A surface made of prolines, alanines and exposed strand backbone poses an awkward chemical problem. Its small nonpolar groups offer little to grip, its backbone needs hydrogen-bond partners once water is displaced, and the charged residues around it are costly to bury unpaired. The target here, an ABM domain-containing protein, presented such a surface to a three-helix minibinder of 81 residues. Every structure and outcome below was computed, and no binding was measured.

Target sequence: MTARATTHPATDGMRATVAWWELAGTGHTAESMRDYLRGEAVDRFSGIEGLRLKIWISDPATERWGAVLLWESAEAAARPLPPRAAELIGRPPVQHTVFDVEAVVEGRYADAALAGRGALWEAVP

Starting binder sequence: SEEDNAEFIEALLEIVEGMSAEELKDLIEDSKEALREVDAERPSSRAGRRAQHTEIQRLVNILLYARYELARKTGDFDLYN

The two are predicted to dock like this:
């Protein structure tokens, strides 16, 4: 086996979510939110059904803090962002957008669980 | 668009803030069912696929913000319901 031993999915329902809060006026910064991340956020999200990957992101220049998430399905993507984050920040995200996943291409550090995912691979013979 | 998403979210928050916890639970259950139904569709046209995508995004946001408001109203931020 040289390149990959993959089974192409018959239908791929993977979705991506981009969401963020604006932290201005909340008493929090991206730095203070690291305590939340060190505490319980990583453990809570590792067990969420249908969540493939979550990347926490920030831009201190705009005071934005949030995440990019990859979900197995639209139903999985309907699960809320971390309720503890919204409780801690005191407001819900100001942006929450769900995208179809067209393709996942892995770089040098491949993740076999993501290989061949995306709507693009459904259309390729 | 991003502007449309933000405007939808603002309007949605105003609506859910006016709902009782019982109404929010009903909205959540109804929206979960609607999402399963629309996600199961297999439209054959571009317009149909676009409409499905839009409705999925709408329902996902309804679920997110209704669940947030329910948590806020009840003080229970365990969103396993």
């Amino acid at each position: 086996m040289t390149a990959r031993a993959t089974t192409h999915p018959a239908t791929d329902g993977m979705r991506a979510t981009v969401a963020w809060w604006e932290l201005a006026g909340t008493g929090h910064t991206a730095e203070s939110m690291r305590d939340y991340l060190r505490g319980e956020a990583v453990d809570r999200f590792s067990g969420i059904e249908g969540l493939r990957l979550k990347i926490w992101i920030s831009d201190p220049a705009t005071e934005r803090w949030g995440a990019v998430l990859l979900w197995e399905s639209a139903e999985a993507a309907a699960r809320p962002l971390p309720p503890r984050a919204a409780e801690l920040i005191g407001r819900p995200p100001v942006q929450h957008t769900v995208f179809d996943v067209e393709a996942v291409v892995e770089g040098r550090y491949a993740d076999a669980a993501l290989a061949g995912r995306g709507a693009l691979w459904e259309a390729v013979p | 668009s991003e502007e449309d998403n933000a405007e939808f979210i603002e309007a949605l928050l105003e609506i859910v803030e006016g709902m009782s916890a019982e109404e929010l639970k009903d909205l959540i259950e109804d929206s979960k069912e609607a999402l399963r139904e629309v996600d199961a569709e297999r439209p054959s046209s571009r317009a149909g696929r676009r409409a499905q995508h839009t409705e999925i995004q709408r329902l996902v946001n309804i679920l997110l913000y209704a669940r947030y408001e329910l948590a806020r109203k009840t003080g229970d931020f365990d969103l396993y319901n």

Each round edited the best design so far, called the reference, beginning with the starting binder.

## Round 1: Four edits across the helices

Glu2Leu + Leu35Met + Val60Trp + Leu64Gln made predicted affinity fall. On binder helix 3, Val60 had rested against target Ala78 and Val98, and Leu64 against target Leu81 and His96. The binder now adopted a different pose, with Trp60 on target Pro92, Pro93 and His96, while Gln64 and Met35 made little or no contact. The indole may have been too large for valine's place.

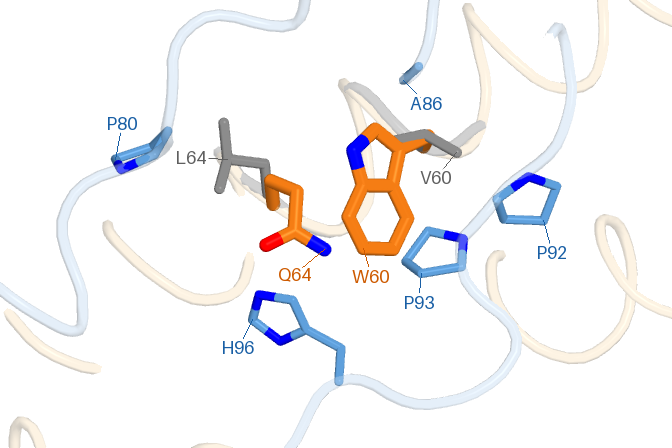
Val60Trp and Leu64Gln near target Pro80, Pro92 and His96, with the old binder laid onto the new pose, old side chains gray, new ones orange and target residues blue. Here and below, any dashes link polar atoms that lie close in one sampled model; a bond that most other predictions lack is treated as absent in the text.

## Round 2: Helix 2 and the loops

With Arg36Val + Asp39Arg + Arg42Pro + Leu79Glu, predicted affinity fell sharply. Binder Arg36 and Asp39 had formed salt bridges with target Glu75 and Arg15, respectively. The variant could not be placed reliably, so any explanation is an inference, but removing both pairs and bringing arginine toward arginine probably hurt.

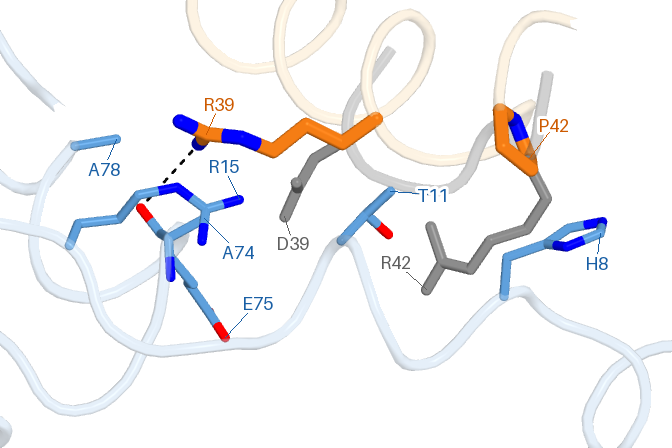
Asp39Arg and Arg42Pro, shown with target Thr11, Arg15 and Glu75.

## Round 3: Positions 13 and 78

Leu13Phe + Asp78Ala brought a large fall in predicted affinity. Binder Leu13, on helix 1, had touched target Pro92, and Asp78, in the C-terminal loop, had paired with target Arg84. No dependable pose emerged to distinguish crowding at the proline from loss of the salt bridge.

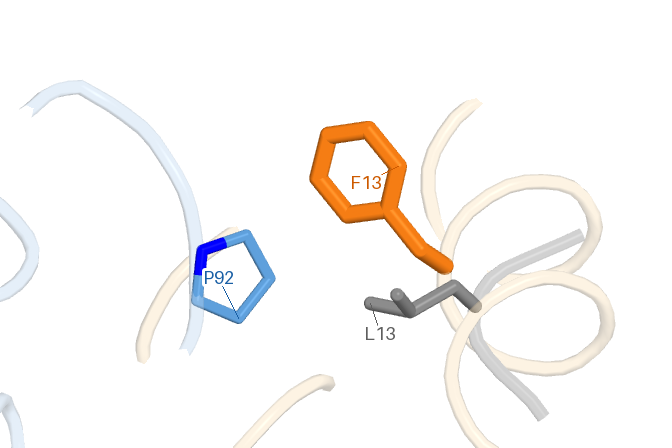
Leu13Phe beside target Pro92.

## Round 4: Positions 5, 9, 36 and 77

After Asn5Gly + Ile9Glu + Arg36Leu + Phe77Trp, predicted affinity fell. Binder Asn5 and Ile9 had held helix 1 against target Gln95 and His96 through hydrogen bonds and packing, which glycine and glutamate gave up. Leu36 still touched target Glu75 but could not pair with its charge. Trp77 added a hydrogen bond to target Glu87, yet the pose shifted, and the losses apparently outweighed the gains.

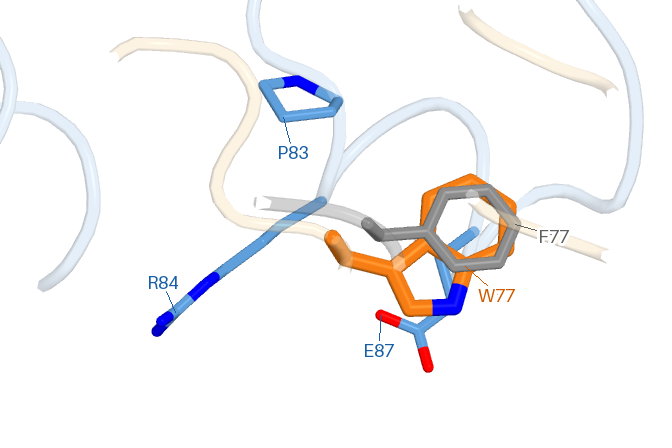
Phe77Trp with target Pro83, Arg84 and Glu87.

## Round 5: Position 68

Tyr68Met alone made predicted affinity fall steeply. This helix 3 tyrosine had lain against target Ala86, Arg91 and Pro92. The variant's placement was uncertain, but a flexible methionine probably could not replace the broad, rigid face of a ring.

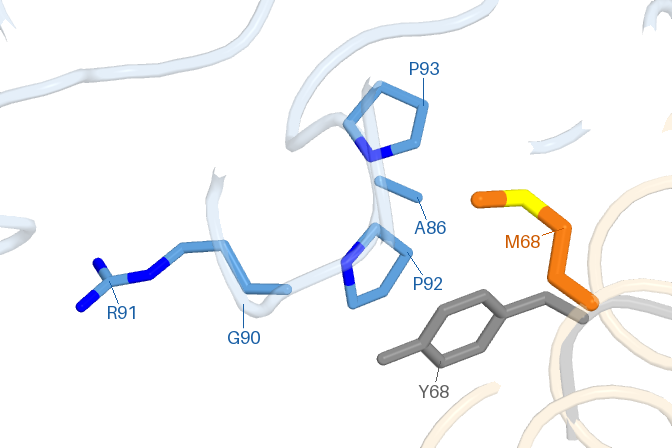
Tyr68Met among target Ala86, Arg91 and Pro92.

## Round 6: Positions 9 and 68

With Ile9His + Tyr68Phe, predicted affinity fell. Binder Phe68 kept the tyrosine's packing partners and added target Gly90. His9, however, only grazed the target strand, and binder Asn5 and His53 lost hydrogen bonds to target His96 and Asp100. The contacts point toward position 9, although a role for the missing hydroxyl cannot be excluded.

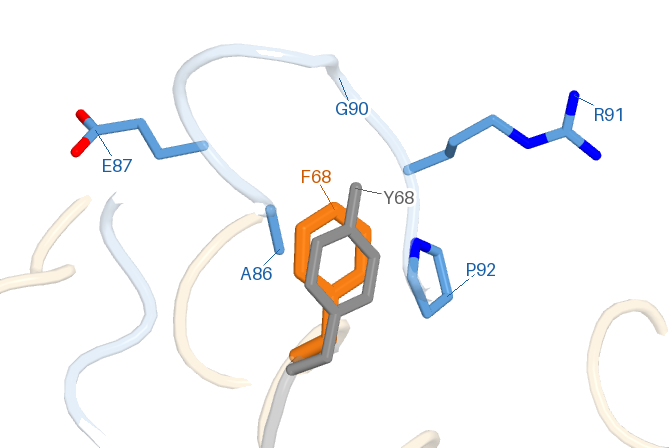
Tyr68Phe with target Ala86, Gly90, Arg91 and Pro92.

## Round 7: Positions 64 and 77

Leu64Tyr + Phe77Trp made predicted affinity rise, and this design became the reference. Binder Tyr64 kept contact with target His96 and exchanged Leu81 for Pro93, while Trp77 covered target Pro83 and Glu87 as phenylalanine had. Elsewhere, binder Gln57, Tyr65 and Tyr80 gained packing, although Asp39 lost its salt bridge. Aromatic faces sit well against proline rings, which may explain the gain, but neither edit was tested alone.

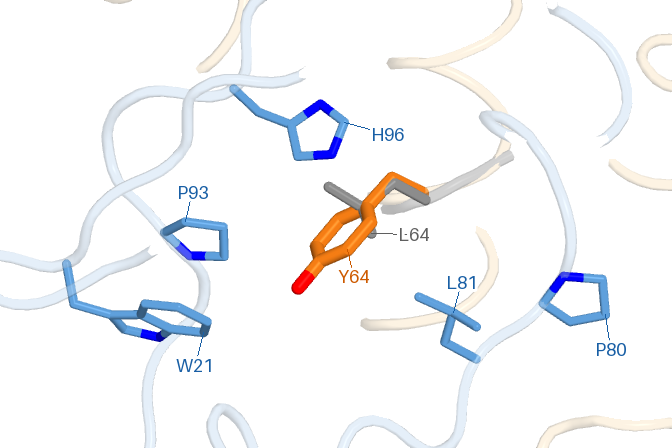
Leu64Tyr near target Leu81, Pro93 and His96.

## Round 8: Positions 25, 53, 77 and 78

Lys25Glu + His53Arg + Trp77Phe + Asp78Phe led to a fall in predicted affinity. In the binder's loop, the smaller Phe77 no longer reached target Pro83, and Phe78 forfeited the salt bridge to target Arg84. Arg53 formed one with target Asp100, while Glu25 stayed outside the interface. A looser loop plausibly contributed.

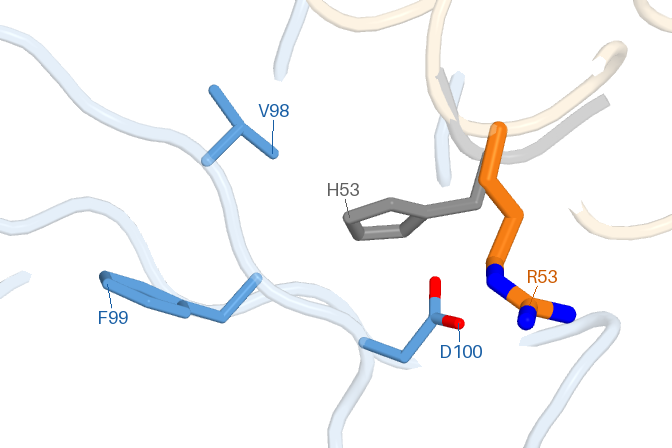
His53Arg with target Val98, Phe99 and Asp100.

## Round 9: Positions 2, 9, 57 and 77

Under Glu2Ser + Ile9Phe + Gln57His + Trp77His, predicted affinity fell a long way. Binder Gln57 had hydrogen-bonded to the backbone of target Val98, Glu2 had paired with target Arg64, and Ile9 and Trp77 had supplied packing. With all of these altered and no trustworthy pose, the cause remained unresolved.

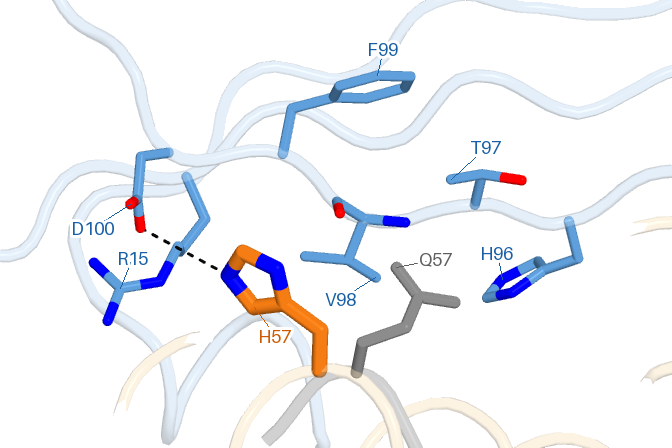
Gln57His alongside target Arg15 and the strand from His96 to Asp100.

## Round 10: Positions 63 and 78

For Leu63Phe + Asp78Ala, predicted affinity fell. Binder Leu63 had only brushed target Ala78, whereas phenylalanine settled against both Ala78 and Arg79. However, the binder's new alanine could not pair with target Arg84, and its nearby Tyr80 left target Leu81 and Pro82. These loop losses may have outweighed both the added packing and a restored salt bridge from binder Asp39.

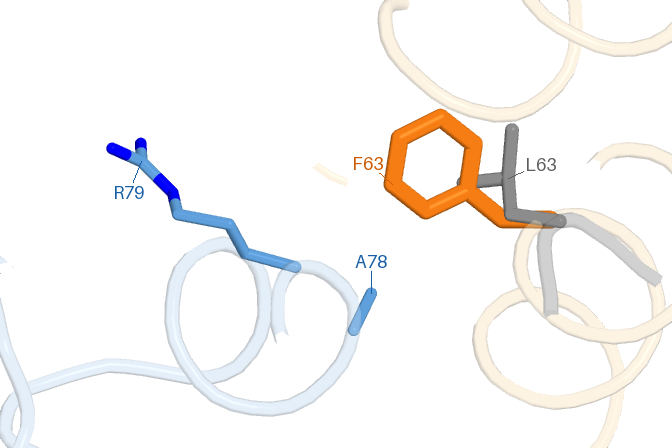
Leu63Phe beside target Ala78 and Arg79.

## Round 11: Positions 13, 60, 63 and 78

Leu13Val + Val60Tyr + Leu63Ser + Asp78Ser produced a steep fall in predicted affinity. Binder Val13 and Ser63 kept much the same contacts, and Tyr60 added a hydrogen bond to the backbone of target Ala74. But Ser78 lost target Arg84, and binder His53 came away from target Asp100. As in round 1, bulk at position 60 may have disturbed the fit of helix 3.

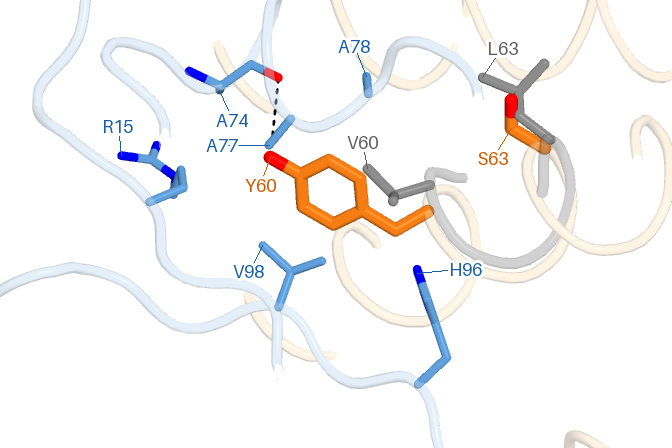
Val60Tyr and Leu63Ser with target Ala74, Ala77, Ala78 and Val98.

## Round 12: Two edits on helix 1

Ala6Gln + Ile15Asp left predicted affinity about level, and the pair was not kept. Where alanine had scarcely reached the target, binder Gln6 hydrogen-bonded to target Gln95. Position 15 made no lasting contact in either form. An exposed hydrogen bond often earns little because it replaces bonds to water, which may apply here.

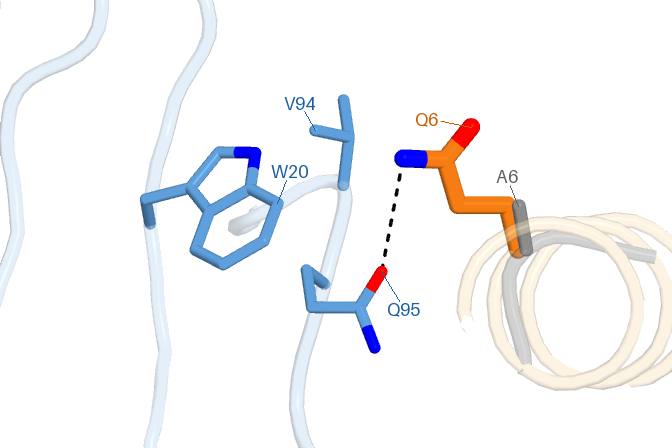
Ala6Gln near target Trp20, Val94 and Gln95.

## Round 13: Position 53

When His53Arg was tried alone, predicted affinity fell. This helix 3 residue still lay against target Asp100, with a salt bridge replacing its hydrogen bond, so the contacts do not explain the result. Perhaps compact histidine fitted the spacing better. The edit may therefore have contributed to the fall in round 8.

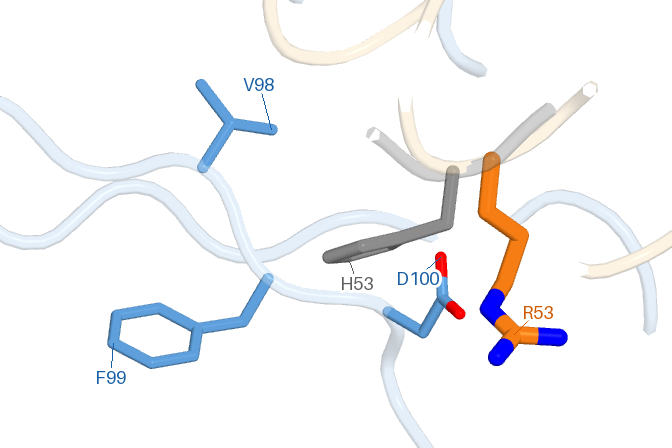
His53Arg opposite target Asp100, with Val98 and Phe99 alongside.

## Round 14: Positions 2, 6, 32 and 67

With Glu2Asp + Ala6Gln + Lys32Arg + Arg67Thr, predicted affinity rose, and all four edits entered the reference. Binder Arg67 had touched target Pro80 and hydrogen-bonded to the backbone of Ala78. Threonine gave up that bond but lay along target Pro80, Leu81 and Pro82. Binder Arg32 newly reached Pro80, and Tyr64, Tyr68 and Ala71 gained contacts on the same target loop, while Asp2 and Gln6 hardly met the target. A shorter residue at 67 may have let helix 3 settle closer, though no variant isolated it.

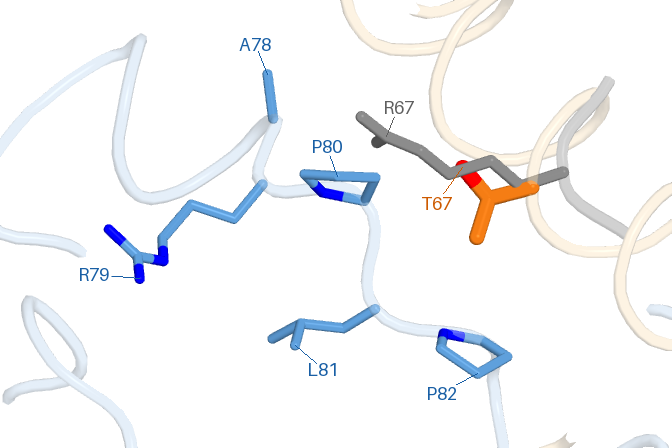
Arg67Thr along target residues Ala78 to Pro82.

## Round 15: Position 63

Leu63Ile gave a rise in predicted affinity and was carried forward. Leucine had made only glancing contact with target Ala78, but isoleucine nestled against both Ala78 and Pro80. The two side chains are isomers, so the likely advantage was shape, with isoleucine branching closer to the helix.

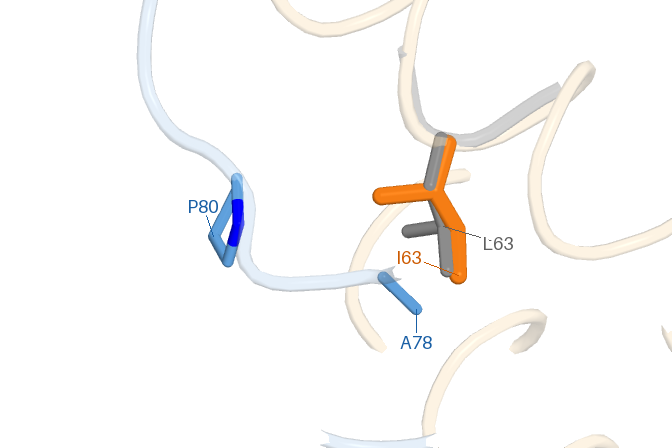
Leu63Ile with target Ala78 and Pro80.

## Round 16: Position 80

After Tyr80Phe, predicted affinity was essentially unchanged, and the reference stayed as it was. The binder's loop tyrosine had skimmed target Leu81, whereas phenylalanine rested on target Gly47 and Ile48. Binder Asn5 and Gln57 also gained hydrogen bonds. Why these additions brought no benefit was unclear.

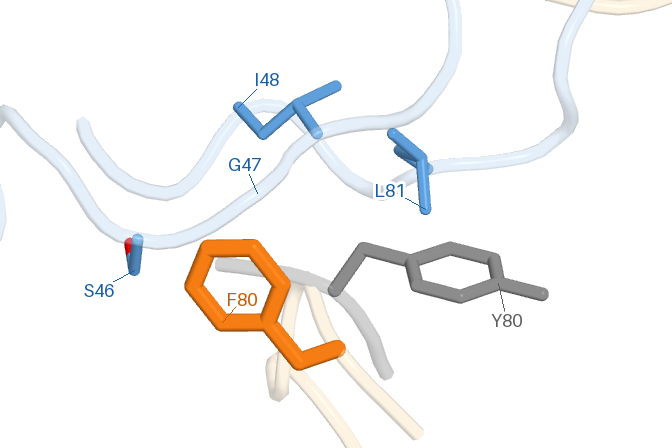
Tyr80Phe with target Gly47, Ile48 and Leu81.

## What the predictions favored

The best design came from round 15, with predicted affinity far above that of the start. It carried Glu2Asp + Ala6Gln + Lys32Arg + Leu63Ile + Leu64Tyr + Arg67Thr + Phe77Trp.

Final binder sequence: SDEDNQEFIEALLEIVEGMSAEELKDLIEDSREALREVDAERPSSRAGRRAQHTEIQRLVNIIYYATYELARKTGDWDLYN

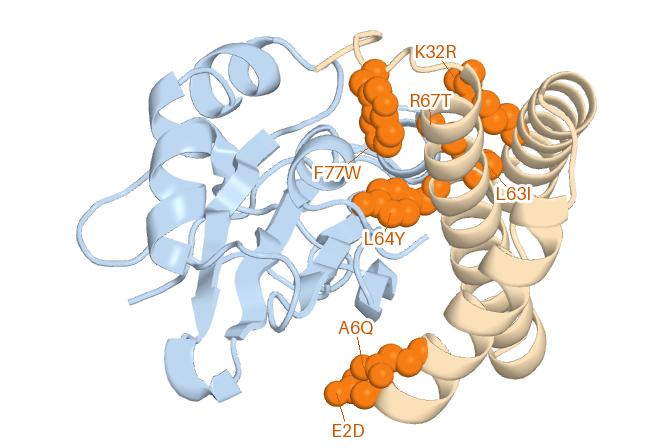
The whole final complex, with the target pale blue, the binder pale orange and side chains that differ from the start as orange spheres.

The predictions favored aromatic faces over the target's prolines, supplied by binder Tyr64, Tyr65, Tyr68 and Trp77. They favored compact, branched residues along target Ala78 to Pro82, namely binder Val60, Ile63 and Thr67. Around this packing, binder Asn5 and Asn61 hydrogen-bonded to the target strand near His96, with Ile9 packed alongside. Binder His53 met target Asp100, and binder Asp39 and Asp78 paired with target Arg15 and Arg84.

Single edits gave the firmest lessons: tyrosine over methionine at 68, histidine over arginine at 53, and isoleucine over leucine at 63. Combined edits argued more tentatively against large rings at 60, replacing Ile9, or removing the acid at 78. Overall, the predictions favored a close fit to the target's proline-rich loops, while extra contacts made at the expense of these surrounding anchors seldom helped.